Student: An arginine catches my eye at this site, in a helix just before a loop tyrosine. The target is small ribosomal subunit protein eS17 from Nitrososphaerota, and the binder is a nanobody, numbered sequentially along its chain.

Target: MDRIRRISQTLLQRYPDRFTTDFEKNKEVLSELTIISSKTLRNHIAGYITKTLKTGSEEKEVIEAEAQAVQ

Starting design: DVQLVESGGGLVQAGGSLRLSCAASGFTLSSYNMYWGRQAPGKGREWVSGINGGDGSTAYASSVKGRFTISRDNAKNTLYLQMNNLKPEDTALYYCVKDLEILEYMVKDMNANLYWGQGTQVTVSS

In silico complex, binder last:
Amino acid sequence: MDRIRRISQTLLQRYPDRFTTDFEKNKEVLSELTIISSKTLRNHIAGYITKTLKTGSEEKEVIEAEAQAVQ
Amino acid sequence: DVQLVESGGGLVQAGGSLRLSCAASGFTLSSYNMYWGRQAPGKGREWVSGINGGDGSTAYASSVKGRFTISRDNAKNTLYLQMNNLKPEDTALYYCVKDLEILEYMVKDMNANLYWGQGTQVTVSS
Repeated sequence: MDRIRRISQTLLQRYPDRFTTDFEKNKEVLSELTIISSKTLRNHIAGYITKTLKTGSEEKEVIEAEAQAVQ
Repeated sequence: DVQLVESGGGLVQAGGSLRLSCAASGFTLSSYNMYWGRQAPGKGREWVSGINGGDGSTAYASSVKGRFTISRDNAKNTLYLQMNNLKPEDTALYYCVKDLEILEYMVKDMNANLYWGQGTQVTVSS
């Protein structure tokens, strides 16, 4: 898990705007951007990235809802 | 100080060959994934080839596979690109590129946070 987290965090830093909350799209993006010898490792990295961005997207939605409510 | 000094570029006829060299200093070349990138006039940076620092495995862009060979000489801390059967579309400024100390994957996209040399010009006339 440390290996997958380390790789995933590095990729998110390198490509802040290339990944989404769609797991299948993220697998495709990884194949375009990288050469990872293990399909299992690539799928785990894609899953970690997807989960990370879903958490960030949920946080952004809460912030925006709160800002609209203040109006 | 990390330095990458490319050489071996020049003017060559289509079908010809060139061998590019990249002398690395300030780090051990075999501890990092290393790439060749290129940039043609009016185009973005393109990944050409890579070599894994750990196991020495290689990869190539589809446009150069079978024609280009990446290699290294660890004793001289030097990276090479043998370019055969050159075509006019291979005309570009060729760069030696150093990745981070992450050997579990190679990066194909040249917009990542990578260290680039100054480049050597390759011009292929028809």

How does the nanobody meet that arginine?

Tutor: Target R14 forms a salt bridge with binder D99 and touches V107. Also in CDR3, E104 pairs with target R6, Y105 lies against target I7, L11, T34 and I36, and residues 106 to 109 follow the target loop around L33 and I35. All structures and binding effects here come from a prediction model, not from laboratory tests.

Student: What does A to P at position 112, in CDR3, do?

Tutor: It is expected to reduce affinity. A112 only grazes target R14 and Y15, and the variant has no reliable pose. Proline may restrict the loop's backbone unfavorably.

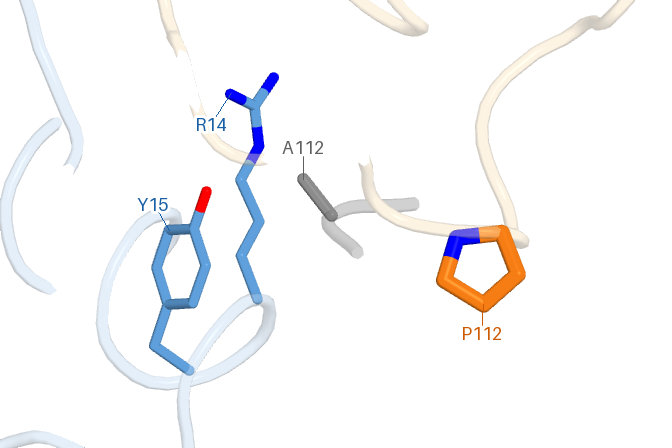
A to P at position 112, overlaid on the earlier pose near target R14 and Y15, with the old side chain gray, the new one orange and target residues blue. In every panel, a dashed line is a polar contact in that particular model; the description keeps to bonds found in a majority of the models.

Student: And V to T at position 107?

Tutor: This substitution is predicted to stabilize the complex and enters the working design. Valine rests against target R14, whereas the similarly shaped threonine hydrogen bonds to the backbone of target L33. That bond may outweigh losses elsewhere: D99's salt bridge to R14, and D109's backbone bond and packing with L33.

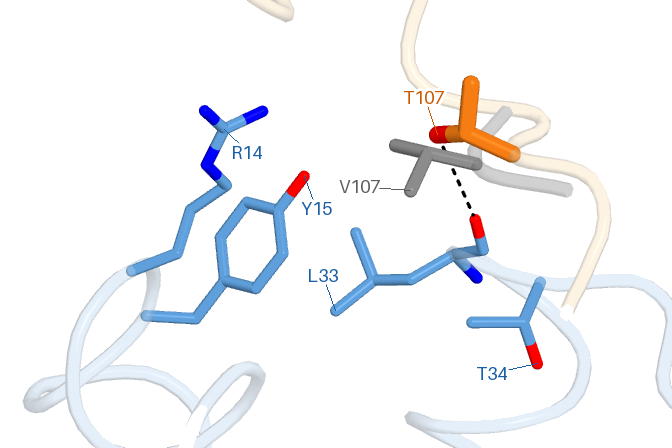
V to T at position 107, with target R14, Y15, L33 and T34.

Student: What about E to Q at position 104 with K to H at position 108?

Tutor: Together they are expected to reduce affinity sharply. In the working design, E104 forms salt bridges with target R3 and R6, while K108 lies along target E32 to I35 and bonds to the backbones of S31 and L33. No dependable pose emerges, and either substitution could be responsible.

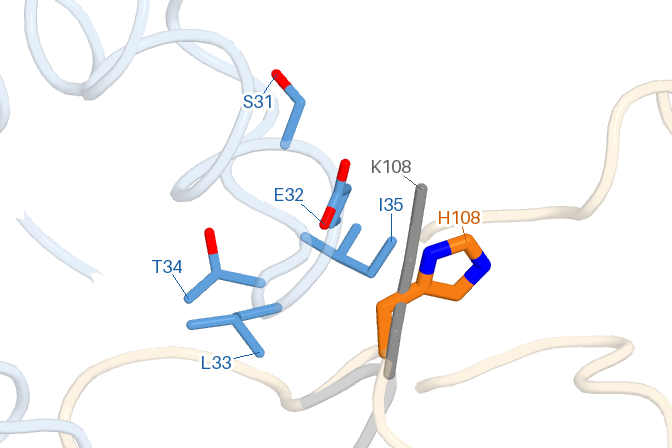
K to H at position 108, with target S31 to I35.

Student: Does Y to H at position 105 matter?

Tutor: Yes, it is predicted to destabilize the complex. Tyrosine covers target I7, L11 and T34. Histidine's placement is uncertain, but its smaller, more polar ring probably suits this largely hydrophobic patch less well.

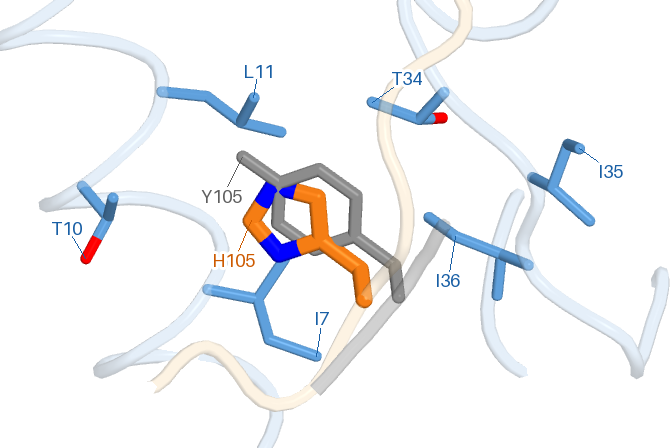
Y to H at position 105, with target I7, L11, T34 and I36.

Student: How does E to D at position 101 fare?

Tutor: It is expected to reduce affinity greatly. E101 forms a salt bridge with target R14, and the variant cannot be placed with confidence. Aspartate keeps the charge but is one carbon shorter, so reach may matter.

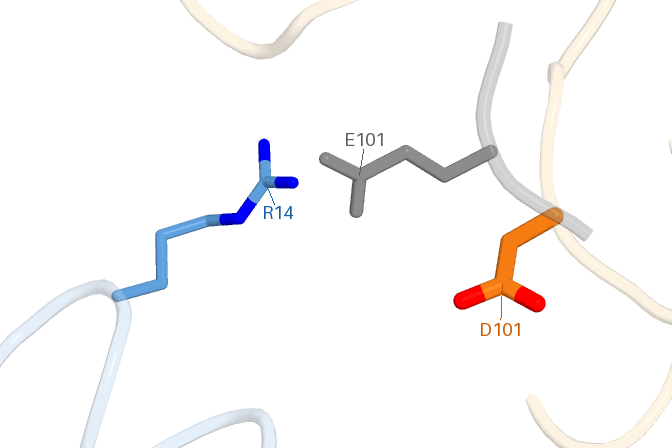
E to D at position 101, with target R14.

Student: What comes of M to L at position 106?

Tutor: Leucine is expected to enhance affinity, so the working design takes it. The backbone hydrogen bond to target I35 persists, while methionine's packing against I35 drops out of this model. The contacts don't explain the gain.

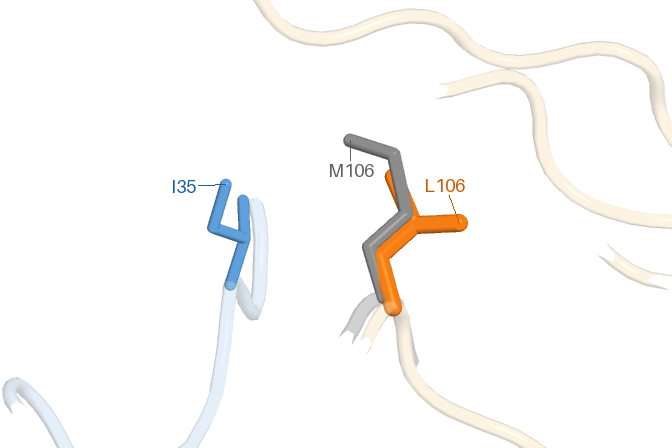
M to L at position 106, with target I35.

Student: And N to S at position 52, in CDR2?

Tutor: Predicted affinity is essentially unchanged. Neither residue makes a lasting contact with the target, and N52 stays.

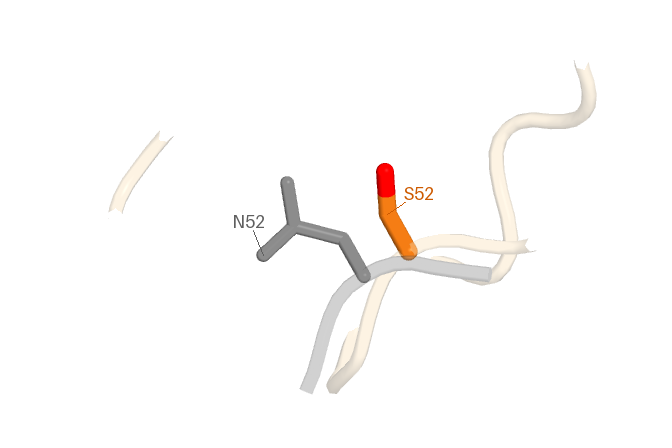
N to S at position 52, with no target residue close enough to draw.

Student: What happens with E to W at position 101?

Tutor: The complex is predicted to be strongly destabilized. Tryptophan lies against target R14 but cannot replace the salt bridge. Taken with the aspartate trial, this suggests that both charge and length count here.

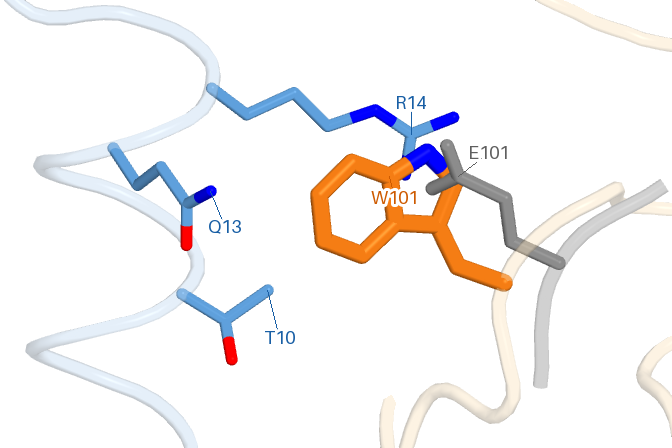
E to W at position 101, with target T10, Q13 and R14.

Student: How about T to I at position 107 with A to P at position 112?

Tutor: The pair is expected to reduce affinity steeply. In the current model, T107 only brushes target Y15 and L33, and A112 brushes R14. The variant has no trustworthy pose. Isoleucine lacks threonine's hydroxyl, but proline is already unfavorable alone in an earlier design, so isoleucine's share is unclear.

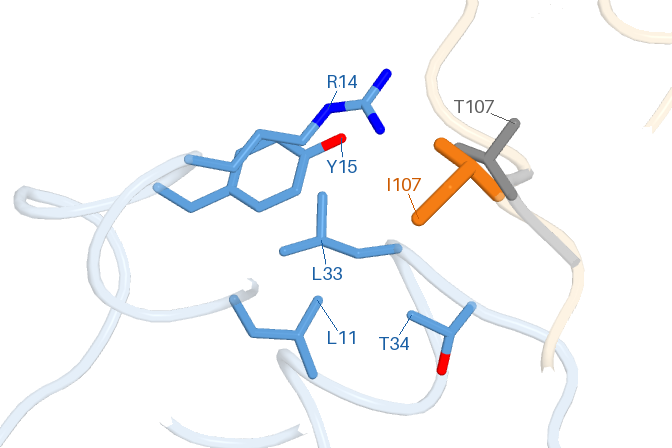
T to I at position 107, with target R14, Y15, L33 and T34.

Student: And G to A at position 53 with N to G at position 113?

Tutor: These are predicted to stabilize the complex, and both join the working design. Position 53, in CDR2, has no consistent target contact either way, and position 113, in CDR3, still only skims target R14. E101 even loses its salt bridge to R14. The contacts offer no explanation, and neither substitution can be credited alone.

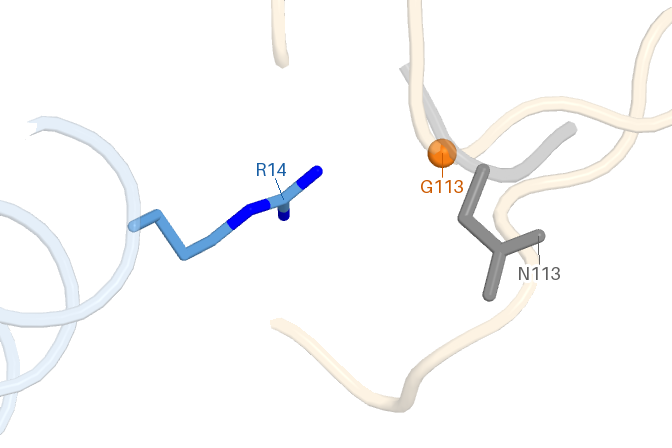
N to G at position 113, with target R14.

Student: What does K to E at position 108 do?

Tutor: It is expected to reduce affinity severely. Lysine runs along target E32 to I35 and hydrogen bonds to the backbone of S31. Glutamate yields no reliable pose. It cannot donate that bond, and its negative charge may be repelled by E32.

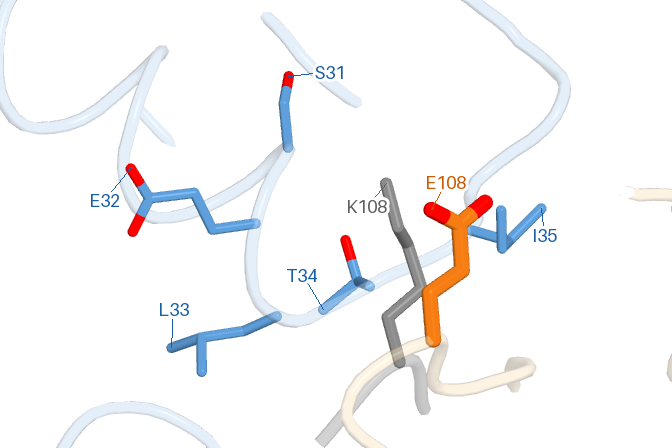
K to E at position 108, overlaid on the earlier pose beside target S31 to I35.

Student: What about L to H at position 106 with G to K at position 113?

Tutor: The combination is predicted to destabilize the complex greatly. In the working design's current model, L106 both bonds to target I35's backbone and rests against it, while G113 hardly meets R14. The variant's pose is uncertain. Polar histidine may suit I35 poorly, or the loop may need glycine's flexibility; this trial cannot tell.

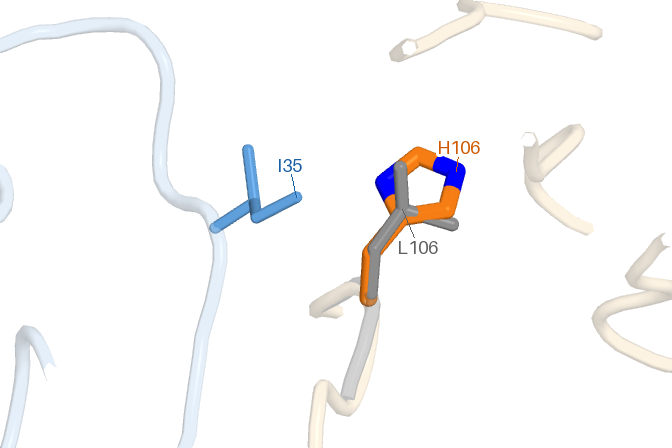
L to H at position 106, with target I35.

Student: And K to I at position 108 with A to Y at position 112?

Tutor: Together they are expected to reduce affinity substantially. Isoleucine keeps the backbone bond to target L33 and the packing on L33 to I35, but loses S31 and E32. Tyrosine settles against target R14, and E101's salt bridge returns. Added contacts thus need not mean a better design, though the cost cannot be assigned to either substitution.

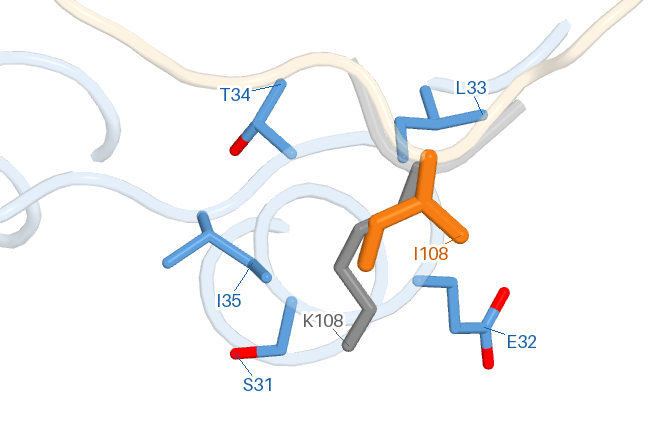
K to I at position 108, with target S31 to I35.

Student: How does K to M at position 108 compare?

Tutor: It leaves predicted affinity about level, and K108 stays. Methionine also gives up target S31 and E32 while keeping the L33 backbone bond and the packing on L33 to I35. Lysine's charge and its S31 bond therefore seem dispensable. A long, flexible side chain without negative charge may be enough.

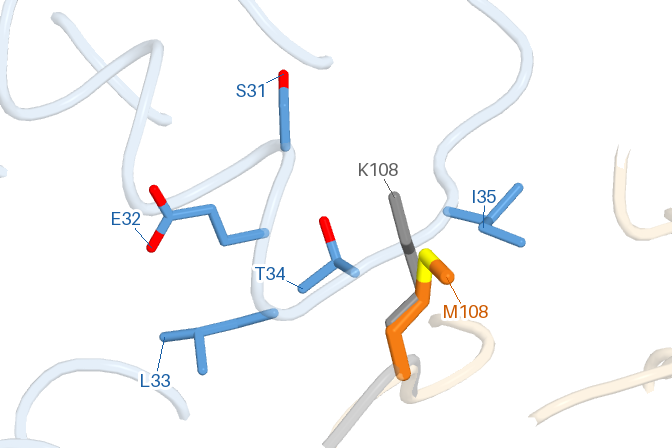
K to M at position 108, with target S31 to I35.

Student: What follows from E to N at position 104?

Tutor: It is predicted to destabilize the complex markedly. The shorter, neutral asparagine still touches target I7 but loses the salt bridge to R6, which probably accounts for the drop.

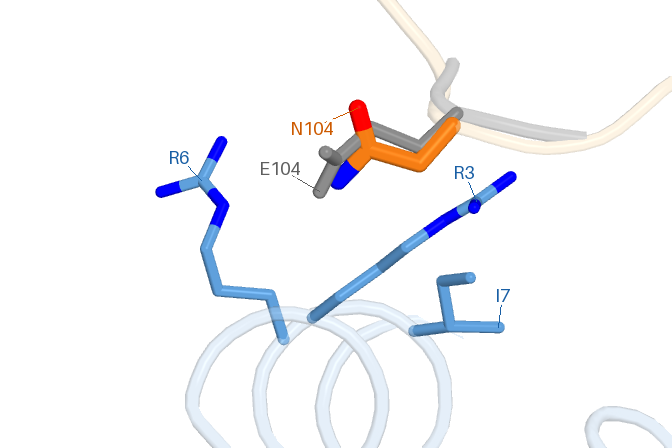
E to N at position 104, with target R3, R6 and I7.

Student: And E to Y at position 104?

Tutor: Tyrosine is expected to reduce affinity by a wide margin. It hydrogen bonds to target R6 and lies against R6 and I7, and E101 regains its salt bridge to R14. Apparently none of this replaces a negative charge beside R6.

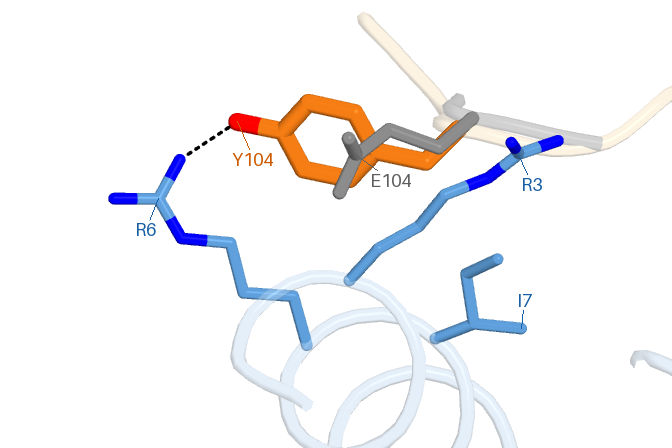
E to Y at position 104, with target R3, R6 and I7.

Student: What about A to K at position 112?

Tutor: This is expected to enhance affinity, and the working design adopts it. Where alanine scarcely reaches target R14, lysine extends along R14 and Y15 and hydrogen bonds to R14's backbone. E101's salt bridge also returns. Lysine's length and flexibility plausibly let it reach that backbone despite the arginine's like charge.

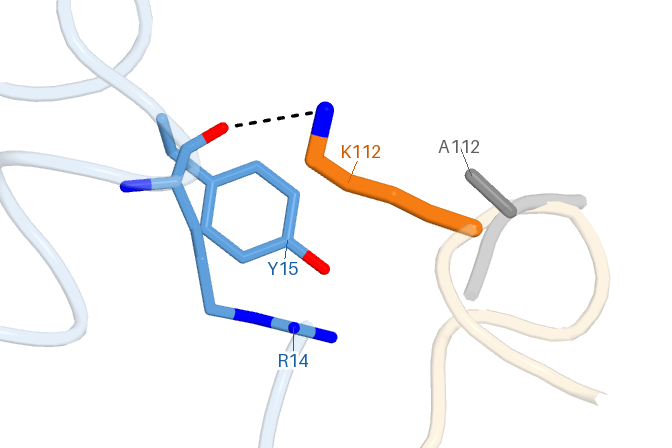
A to K at position 112, with target R14 and Y15.

Student: Which design is best overall?

Tutor: The one carrying A53, L106, T107, K112 and G113. It has a confidently modelled interface and is predicted to stabilize the complex greatly relative to the start.

Final design: DVQLVESGGGLVQAGGSLRLSCAASGFTLSSYNMYWGRQAPGKGREWVSGINAGDGSTAYASSVKGRFTISRDNAKNTLYLQMNNLKPEDTALYYCVKDLEILEYLTKDMNKGLYWGQGTQVTVSS

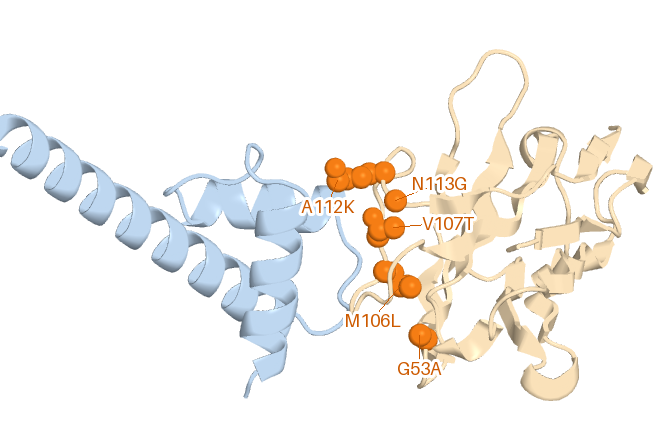
The whole final complex, with the target pale blue, the binder pale orange and side chains that differ from the start as orange spheres.

Student: So what does this target want from a binder?

Tutor: The predictions favor a CDR3 that meets the target's arginines with glutamates: E104 for R6 and E101 for R14, although the latter bridge comes and goes. They favor tyrosine at 105 over the hydrophobic patch around target I7 and L11, and lysine at 112 reaching target R14 and Y15.

Along the target's L33 to I35 loop, they favor backbone hydrogen bonds from binder positions 106 and 108, with leucine at 106, threonine's hydroxyl at 107, and a long, flexible lysine or methionine at 108. Binder D109 bonds to target Y15 and framework W47 rests against target I35, though no trial varies them.

They disfavor shortening or neutralizing either glutamate, histidine at 105, glutamate at 108 and proline at 112.